The target is the tRNA threonylcarbamoyladenosine biosynthesis protein TsaE from Streptococcaceae.

Target sequence: MIVNEKQMHLIAEALGRKLQAGDILVLTGELGAGKTTFTKGIGLGLDIHQMIKSPTYTIAREYQGRLPLYHLDVYRIGDDPDSIDLDEYLFNDGVTVIEWGNLLGQALPDAYLEIIFDYVADGRAIKLVAHGDHYQQYLN

Starting minibinder sequence: SEVEDMARNLKEPLPDGPYRLTIFESKKYGARVTRLRNVKDPTKVIDFIEYPGGELYILIYRDKDHQ

In silico complex, binder last:
């Protein structure tokens, strides 16, 4: 089971404090693997004090901190781009976090930070992969 | 480094701090590892594993056989 969601939340908060306008984060992993918990940490790092809720039923939610946060969950729509106006969420001056964003396939831009959640024997693994040179700065 | 900064920014009192930080090169991973081990419960570990290819793995786990 999840070893410690608090540590994951704090790691996400630290990342959130460093994120810049226009950043796109693509979160993938099994159901219950911690994507929304991580997004809540990102939100705290962006100084968002509203309760961040899962956007699964609404598909997208917006929050305002030191940058706007656009929080999407595309699990229910898969790679059907007509279900939402993706350009509005991919080309903005805020931070966009897309749960299950790997399902968007070719609708994703060339550059984004991929965050992959997985279970390991007695814990959790979080793999960060930079797509594009801009995102390398978060992994040095 | 950004990884070291991230590790140091983890807050001590909640949920379960403090953590002791060590940095070492791992032959097993071929990678630089920044390790946070909980002082009060040494089975609790967070590893930040920096691979030469520019990937970062973060492992949050229980090292039940710590000793």
């Amino acid at each position: 089971m999840i070893v410690n969601e608090k540590q994951m939340h704090l790691i996400a908060e630290a990342l959130g404090r460093k994120l810049q306008a226009g950043d796109i984060l693509v979160l993938t992993g099994e159901l219950g693997a911690g994507k929304t918990t991580f997004t809540k940490g990102i939100g705290l790092g962006l100084d968002i004090h509203q309760m961040i809720k899962s956007p699964t039923y609404t598909i997208a939610r917006e929050y305002q901190g030191r940058l706007p946060l656009y929080h999407l969950d595309v699990y229910r729509i898969g790679d059907d781009p007509d279900s939402i106006d993706l350009d509005e969420y991919l080309f903005n001056d805020g931070v966009t976090v897309i749960e299950w964003g790997n399902l968007l396939g070719q609708a994703l831009p060339d550059a984004y930070l991929e965050i992959i959640f997985d279970y390991v024997a007695d814990g959790r693994a979080i793999k960060l992969v930079a797509h594009g040179d801009h995102y390398q700065q978060y992994l040095n | 480094s950004e990884v070291e900064d991230m590790a140091r920014n983890l807050k001590e009192p909640l949920p379960d701090g403090p953590y002791r930080l060590t940095i070492f090169e791992s032959k097993k991973y071929g990678a630089r590892v920044t390790r946070l081990r909980n002082v009060k419960d040494p089975t609790k570990v967070i590893d930040f594993i920096e691979y030469p290819g520019g990937e970062l793995y973060i492992l949050i786990y229980r090292d039940k056989d710590h000793q």

All structures and effects described here are computed predictions, and none has been confirmed by experiment.

## Mutant K64E

The starting design is the initial lead. K64E reverses the charge of a binder loop residue that forms a salt bridge with target D122. For this edit, the model expects binding to fall sharply. The mutant cannot be placed reliably on the target, plausibly because an attraction to D122 becomes a repulsion.

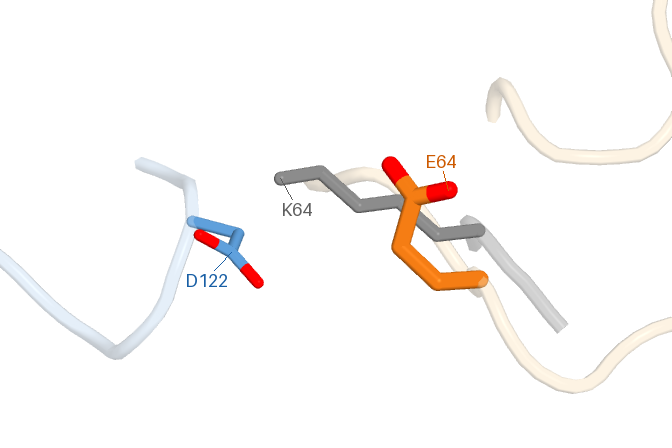
K64E beside target D122, with the old side chain gray, the new one orange and target residues blue. Throughout, dashed lines are the polar contacts of just the one model drawn; the text counts only contacts that most of the models share.

## Mutant F48L

F48L shrinks a residue in binder strand 3 that only grazes target I11. The predicted verdict on binding is much worse. No dependable complex emerges. So slight a contact hardly explains the loss, and the ring may instead support the binder's own fold.

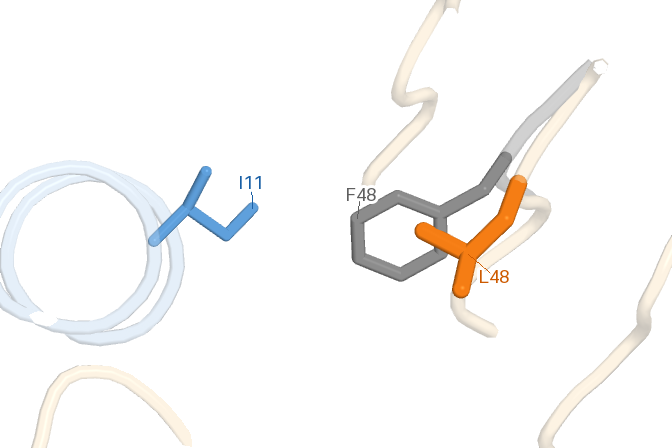
F48L near target I11, with the mutant overlaid on the earlier design's pose.

## Mutant L56F

L56F enlarges a residue in binder strand 4 that rests against target L128 and L139 and shares a backbone hydrogen bond with L128. This mutant will presumably bind far more weakly than the current lead. Its position on the target is uncertain, suggesting that a rigid ring does not fit where leucine does.

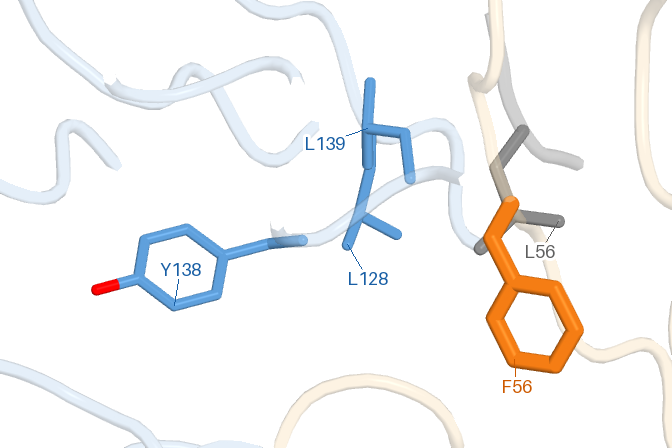
L56F superposed on the earlier pose, with target L128, Y138 and L139.

## Mutant R62H

R62H alters a strand 4 residue whose backbone hydrogen-bonds to that of target D122. With the current lead as the baseline, the edit greatly lowers predicted affinity. The model finds no convincing bound arrangement. A backbone bond alone does not explain this, although arginine's positive charge may suit the acidic D122.

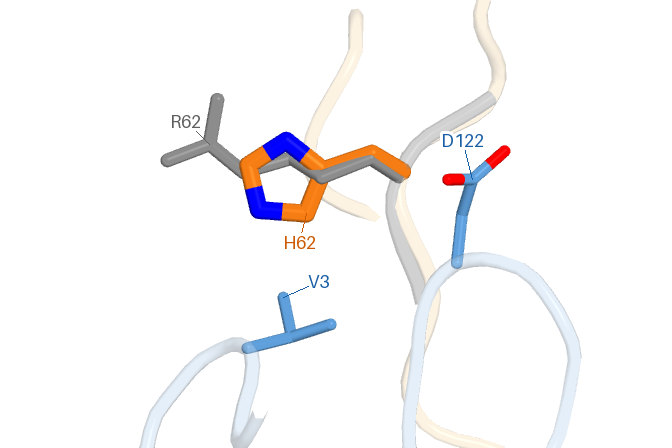
R62H overlaid on the earlier pose, with target V3 and D122.

## Mutant P13N

P13N replaces a proline in binder helix 1 that has no consistent contact with the target. Introduced into the current lead, it produces a predicted gain in binding and is carried forward.

N13 lies against target L10. Binder D5 gains a salt bridge with target K18, binder N9 hydrogen-bonds to the backbone of target L10, and binder L10 reaches target Q7, while binder I60 leaves target M8. Removing proline's backbone constraint may let the helix settle more closely on the target.

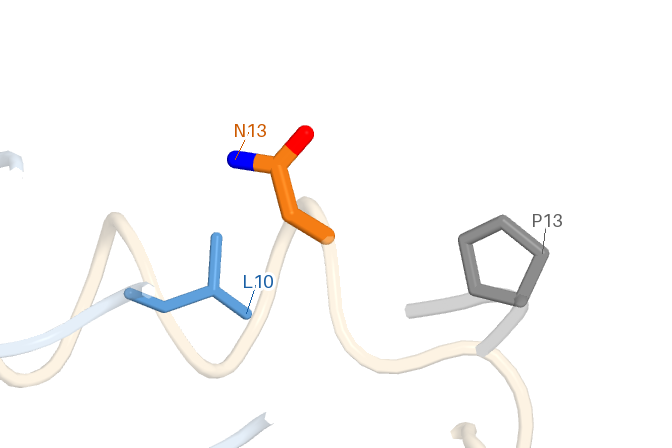
P13N and target L10, with the old binder superposed on the new pose.

## Mutant G54H

G54H adds a side chain in strand 4, where glycine only brushes target Q136 and L139. The model expects binding to hold, and the edit is not kept. H54 makes a backbone hydrogen bond with target A130, and the backbone of binder G53 bonds to target Q136. These additions bring no evident net benefit.

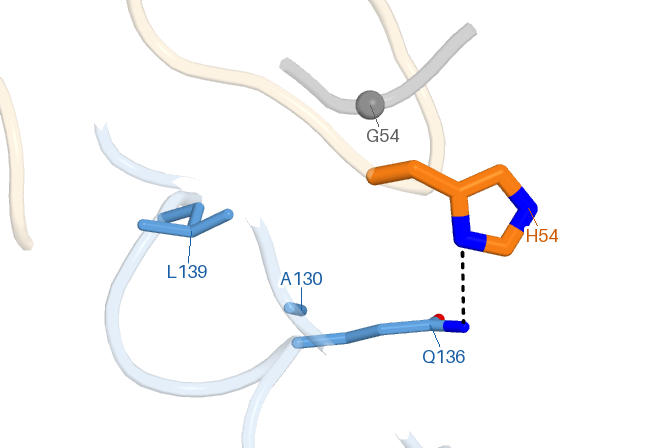
G54H with target A130, Q136 and L139.

## Mutant L10Y

L10Y changes the binder's helix 1 leucine that sits against target Q7, L10 and I11. Binding is predicted to be much worse. The mutant has no well-defined placement, probably because tyrosine is too bulky for this closely fitted, largely nonpolar spot.

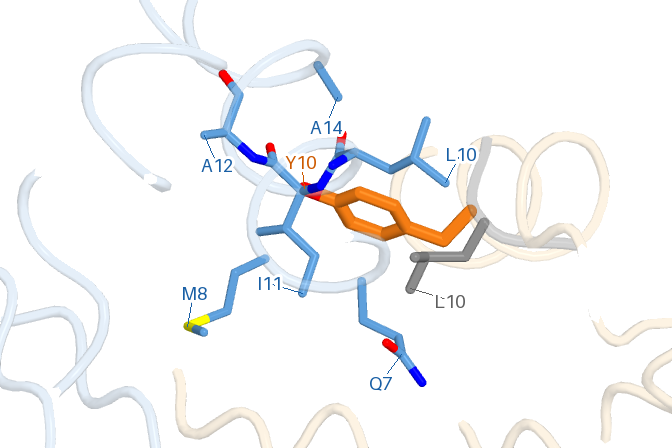
Binder L10Y overlaid on the earlier pose, with target residues including Q7, L10, I11 and A14.

## Mutant E2W

E2W replaces a helix 1 glutamate that contacts target K18, Y138 and N140, with a salt bridge to K18 and a backbone hydrogen bond to N140. The mutant will presumably bind on par with the current lead, which stays unchanged.

W2 loses the salt bridge but adds contacts with target A14 and L15 and a hydrogen bond to the Y138 backbone. Binder V3 and M6 also gain contacts, whereas those that binder D5, N9 and L10 acquired with P13N disappear. The large ring seems to trade one set of helix contacts for another.

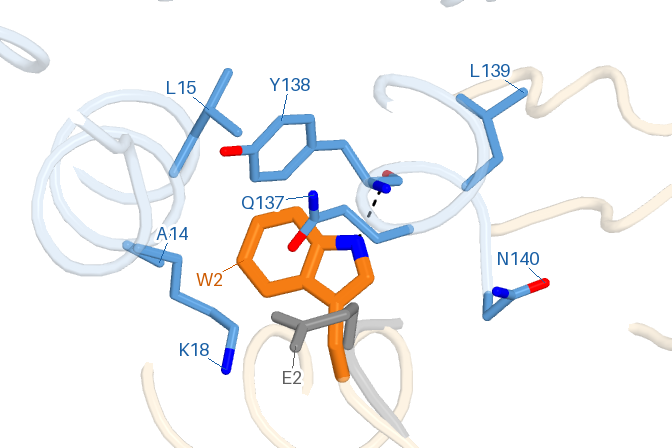
E2W with target residues including A14, L15, K18, Y138 and N140.

## Mutant I58V

I58V trims a strand 4 residue that nestles against target I11 and L128 and pairs with the backbone of target I126. Relative to the current lead, the edit lowers computed affinity. V58 keeps the backbone bond but loses both side-chain contacts, so isoleucine's extra carbon appears necessary to reach this hydrophobic patch.

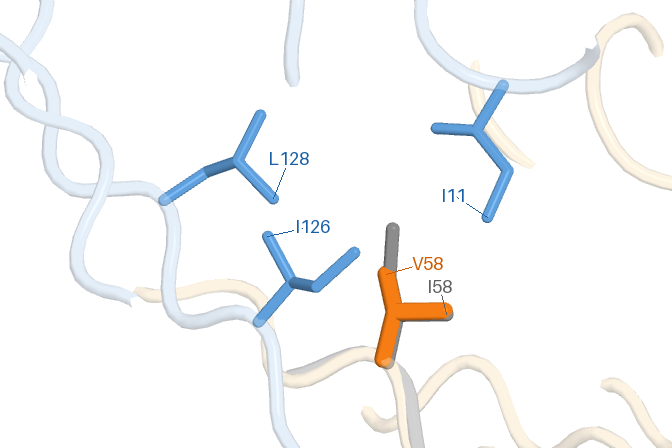
I58V with target I11, I126 and L128.

## Mutant Y61E

Y61E places an acid in strand 4, where tyrosine lightly touches target D122 and G123. In the current lead, it produces a large loss in modelled binding. E61 makes only glancing contacts with target N4, Q7, D122 and G123. The strand gains contacts elsewhere, and binder E2 no longer rests on target N140. These shifts do not explain the size of the loss, though repulsion from D122 may contribute.

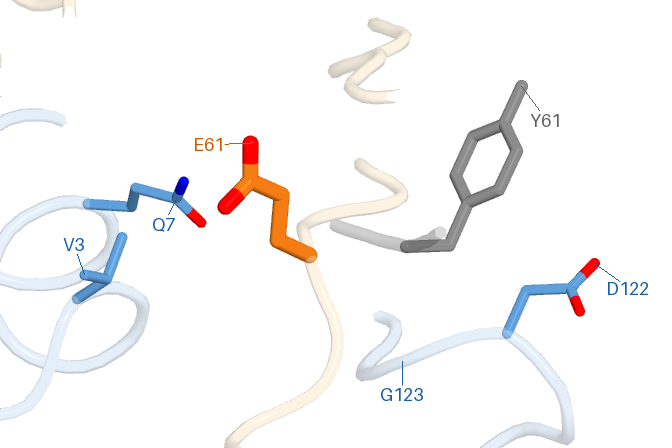
Y61E with target V3, Q7, D122 and G123.

## Mutant E55D

E55D shortens a strand 4 residue that lies along target K127 and forms a salt bridge with it. The model expects binding to stay level, and the edit is set aside. D55 preserves both interactions amid small shifts elsewhere, suggesting that side-chain length matters little here.

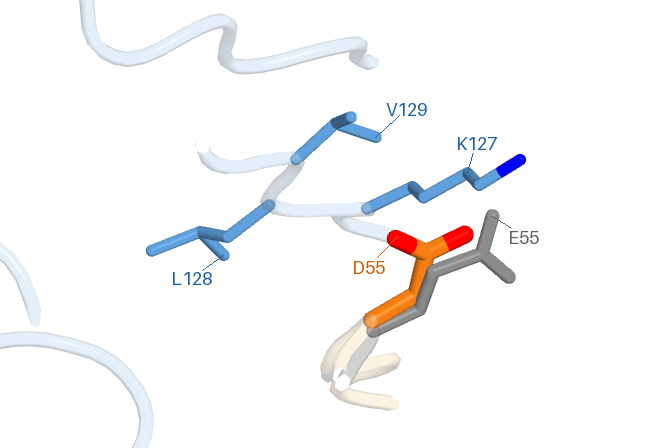
E55D with target K127, L128 and V129.

## Mutant F48N

F48N puts a small polar residue in place of the strand 3 ring, which leans on target I11 in the current lead. The computed verdict is a steep decline in binding. No reliable complex is obtained. Since nonpolar leucine also fares badly, the ring's size and shape probably matter, perhaps for bracing the binder's core.

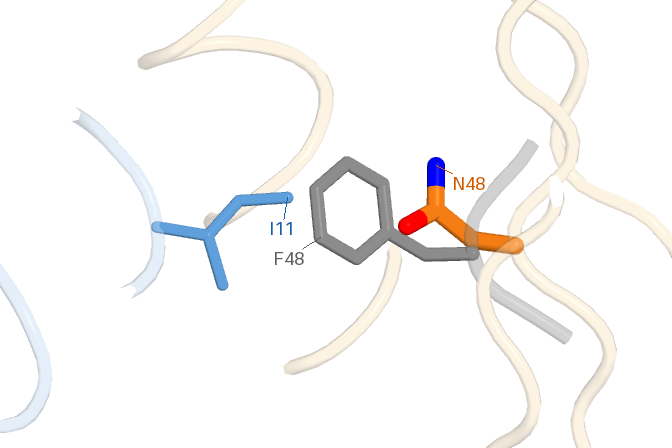
F48N beside target I11.

## Mutant Y57L

Y57L replaces a strand 4 tyrosine that both touches and hydrogen-bonds to target K127. This mutant is expected to bind far more strongly than the current lead, and it takes over as P13N/Y57L.

L57 stays against K127 without the hydrogen bond. Binder G54 gains a backbone bond with target A130 and binder I60 meets target N4, while binder E2 loses its packing against target N140. Leucine may suit the aliphatic stem of the lysine and let the two strands pair over a longer stretch.

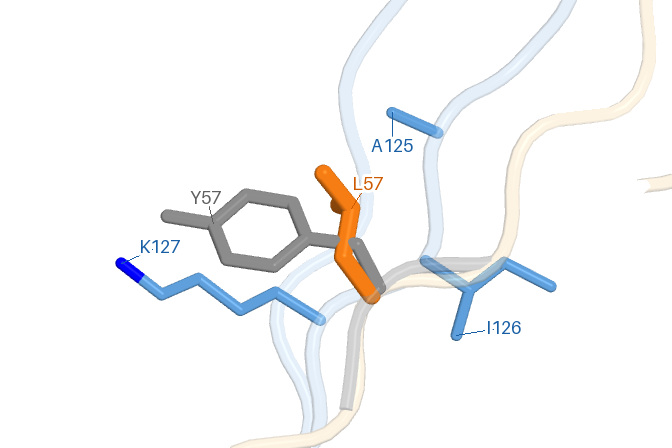
Y57L with target A125, I126 and K127.

## Mutant V3I

V3I enlarges a helix 1 residue that touches target N140 and hydrogen-bonds to its backbone. The edit keeps predicted affinity at the level of the current lead and is not retained. I3 additionally reaches target L139, but binder L10 loses target Q7, and the two changes may cancel.

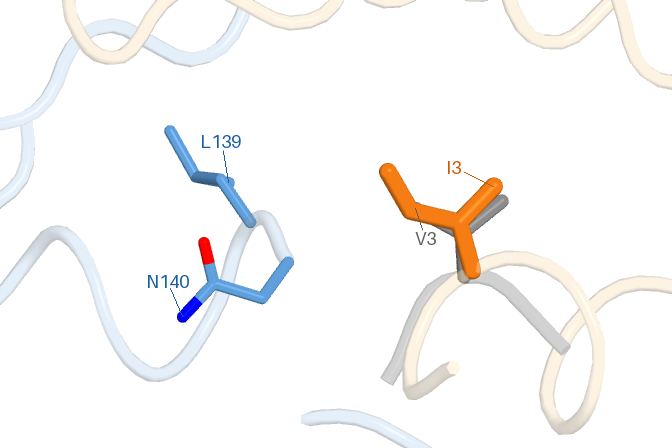
Binder V3I with target L139 and N140.

## Mutant E2L

E2L removes the charge of the helix 1 glutamate, which now contacts target K18 and Y138 and bonds to the N140 backbone, without a salt bridge. Introduced into the current lead, it yields a gain in modelled binding and is carried forward.

L2 sits against target L15, K18 and Y138. Binder N9 switches its hydrogen bond from target R17 to E13, binder M6 leaves target L15, and binder positions 2 and 3 lose their backbone bonds to N140. Leucine plausibly fills this nonpolar niche more comfortably than tryptophan, although the two edits are made in different leads.

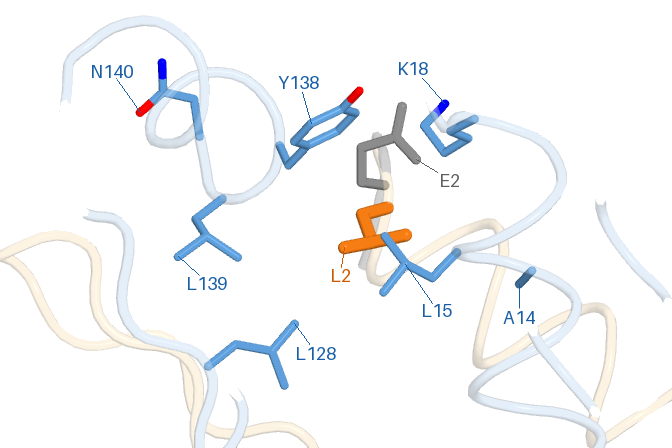
E2L with target residues including L15, K18, Y138 and N140.

## Mutant N13D

N13D puts a charge on the helix 1 residue that rests on target L10. Predicted binding is steady, so the current lead stands. D13 keeps the contact, binder N9 switches back from target E13 to R17, and binder I46 loses target Q7. The result fits the idea that the earlier gain comes from removing proline.

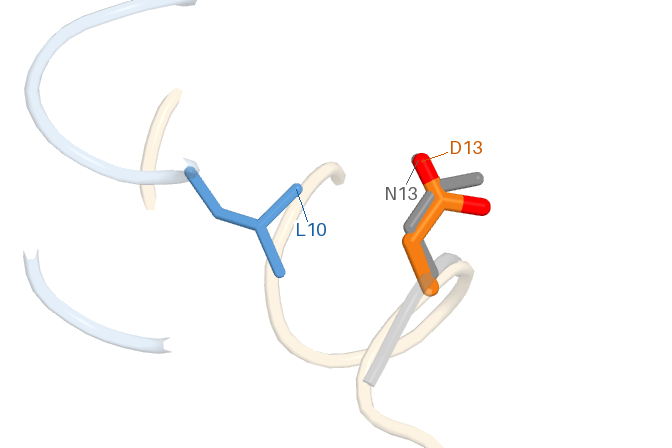
N13D beside target L10.

## Mutant E55F

E55F substitutes a ring for the strand 4 glutamate, which now touches target V129 and no longer forms a salt bridge with target K127. The mutant will presumably bind about as well as the current lead and is not adopted. F55 likewise touches V129, and its added nonpolar surface apparently finds nothing more to engage.

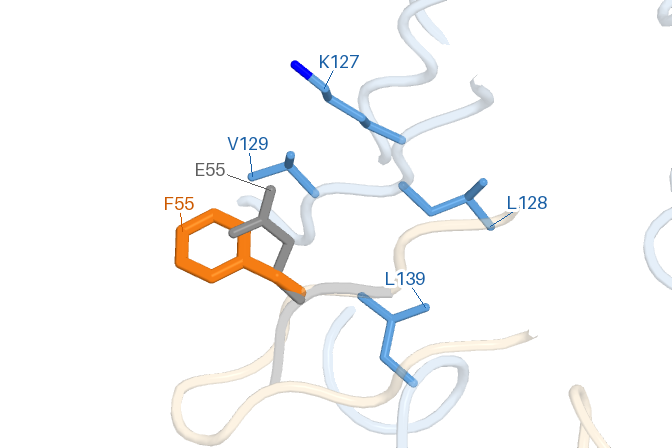
E55F with target K127, L128, V129 and L139.

## Final design and target preferences

The best design overall is E2L/P13N/Y57L. It is predicted to bind far better than the starting design, and its interface is modelled with confidence.

Final sequence: SLVEDMARNLKENLPDGPYRLTIFESKKYGARVTRLRNVKDPTKVIDFIEYPGGELLILIYRDKDHQ

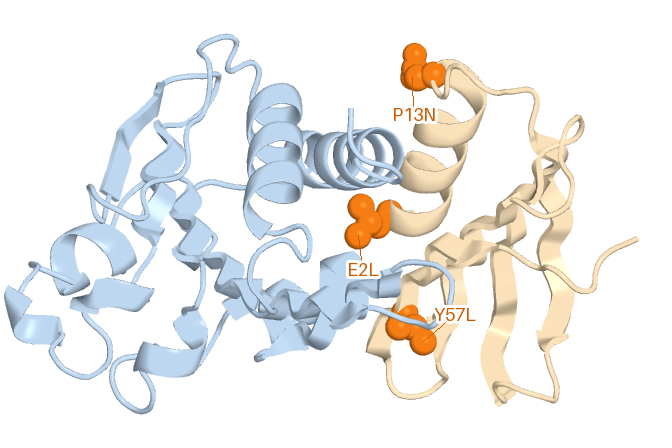
The final complex, with the target pale blue, the binder pale orange and the side chains changed by E2L/P13N/Y57L as orange spheres.

The predictions favor a binder strand that pairs with the target's backbone, joining binder L56, I58, I60 and R62 to target L128, I126, R124 and D122, respectively. Closely sized aliphatic side chains suit this strand: leucine at 56 against target L128 and L139, leucine at 57 along target K127, and isoleucine at 58 against target I11. Near target D122, the model prefers binder Y61 and the basic R62 and K64.

Binder helix 1 supplies the other half of the interface. Here the predictions favor leucine at 2 against target L15, K18 and Y138, leucine at 10 against target Q7, L10 and I11, and asparagine or aspartate rather than proline at 13. Binder positions 3, 54 and 55 tolerate the substitutions tested. The changes to avoid, according to the model, are aromatic bulk at binder positions 10 and 56, a shorter side chain at 58, loss of the ring at 48, histidine at 62, and negative charge at 61 or 64.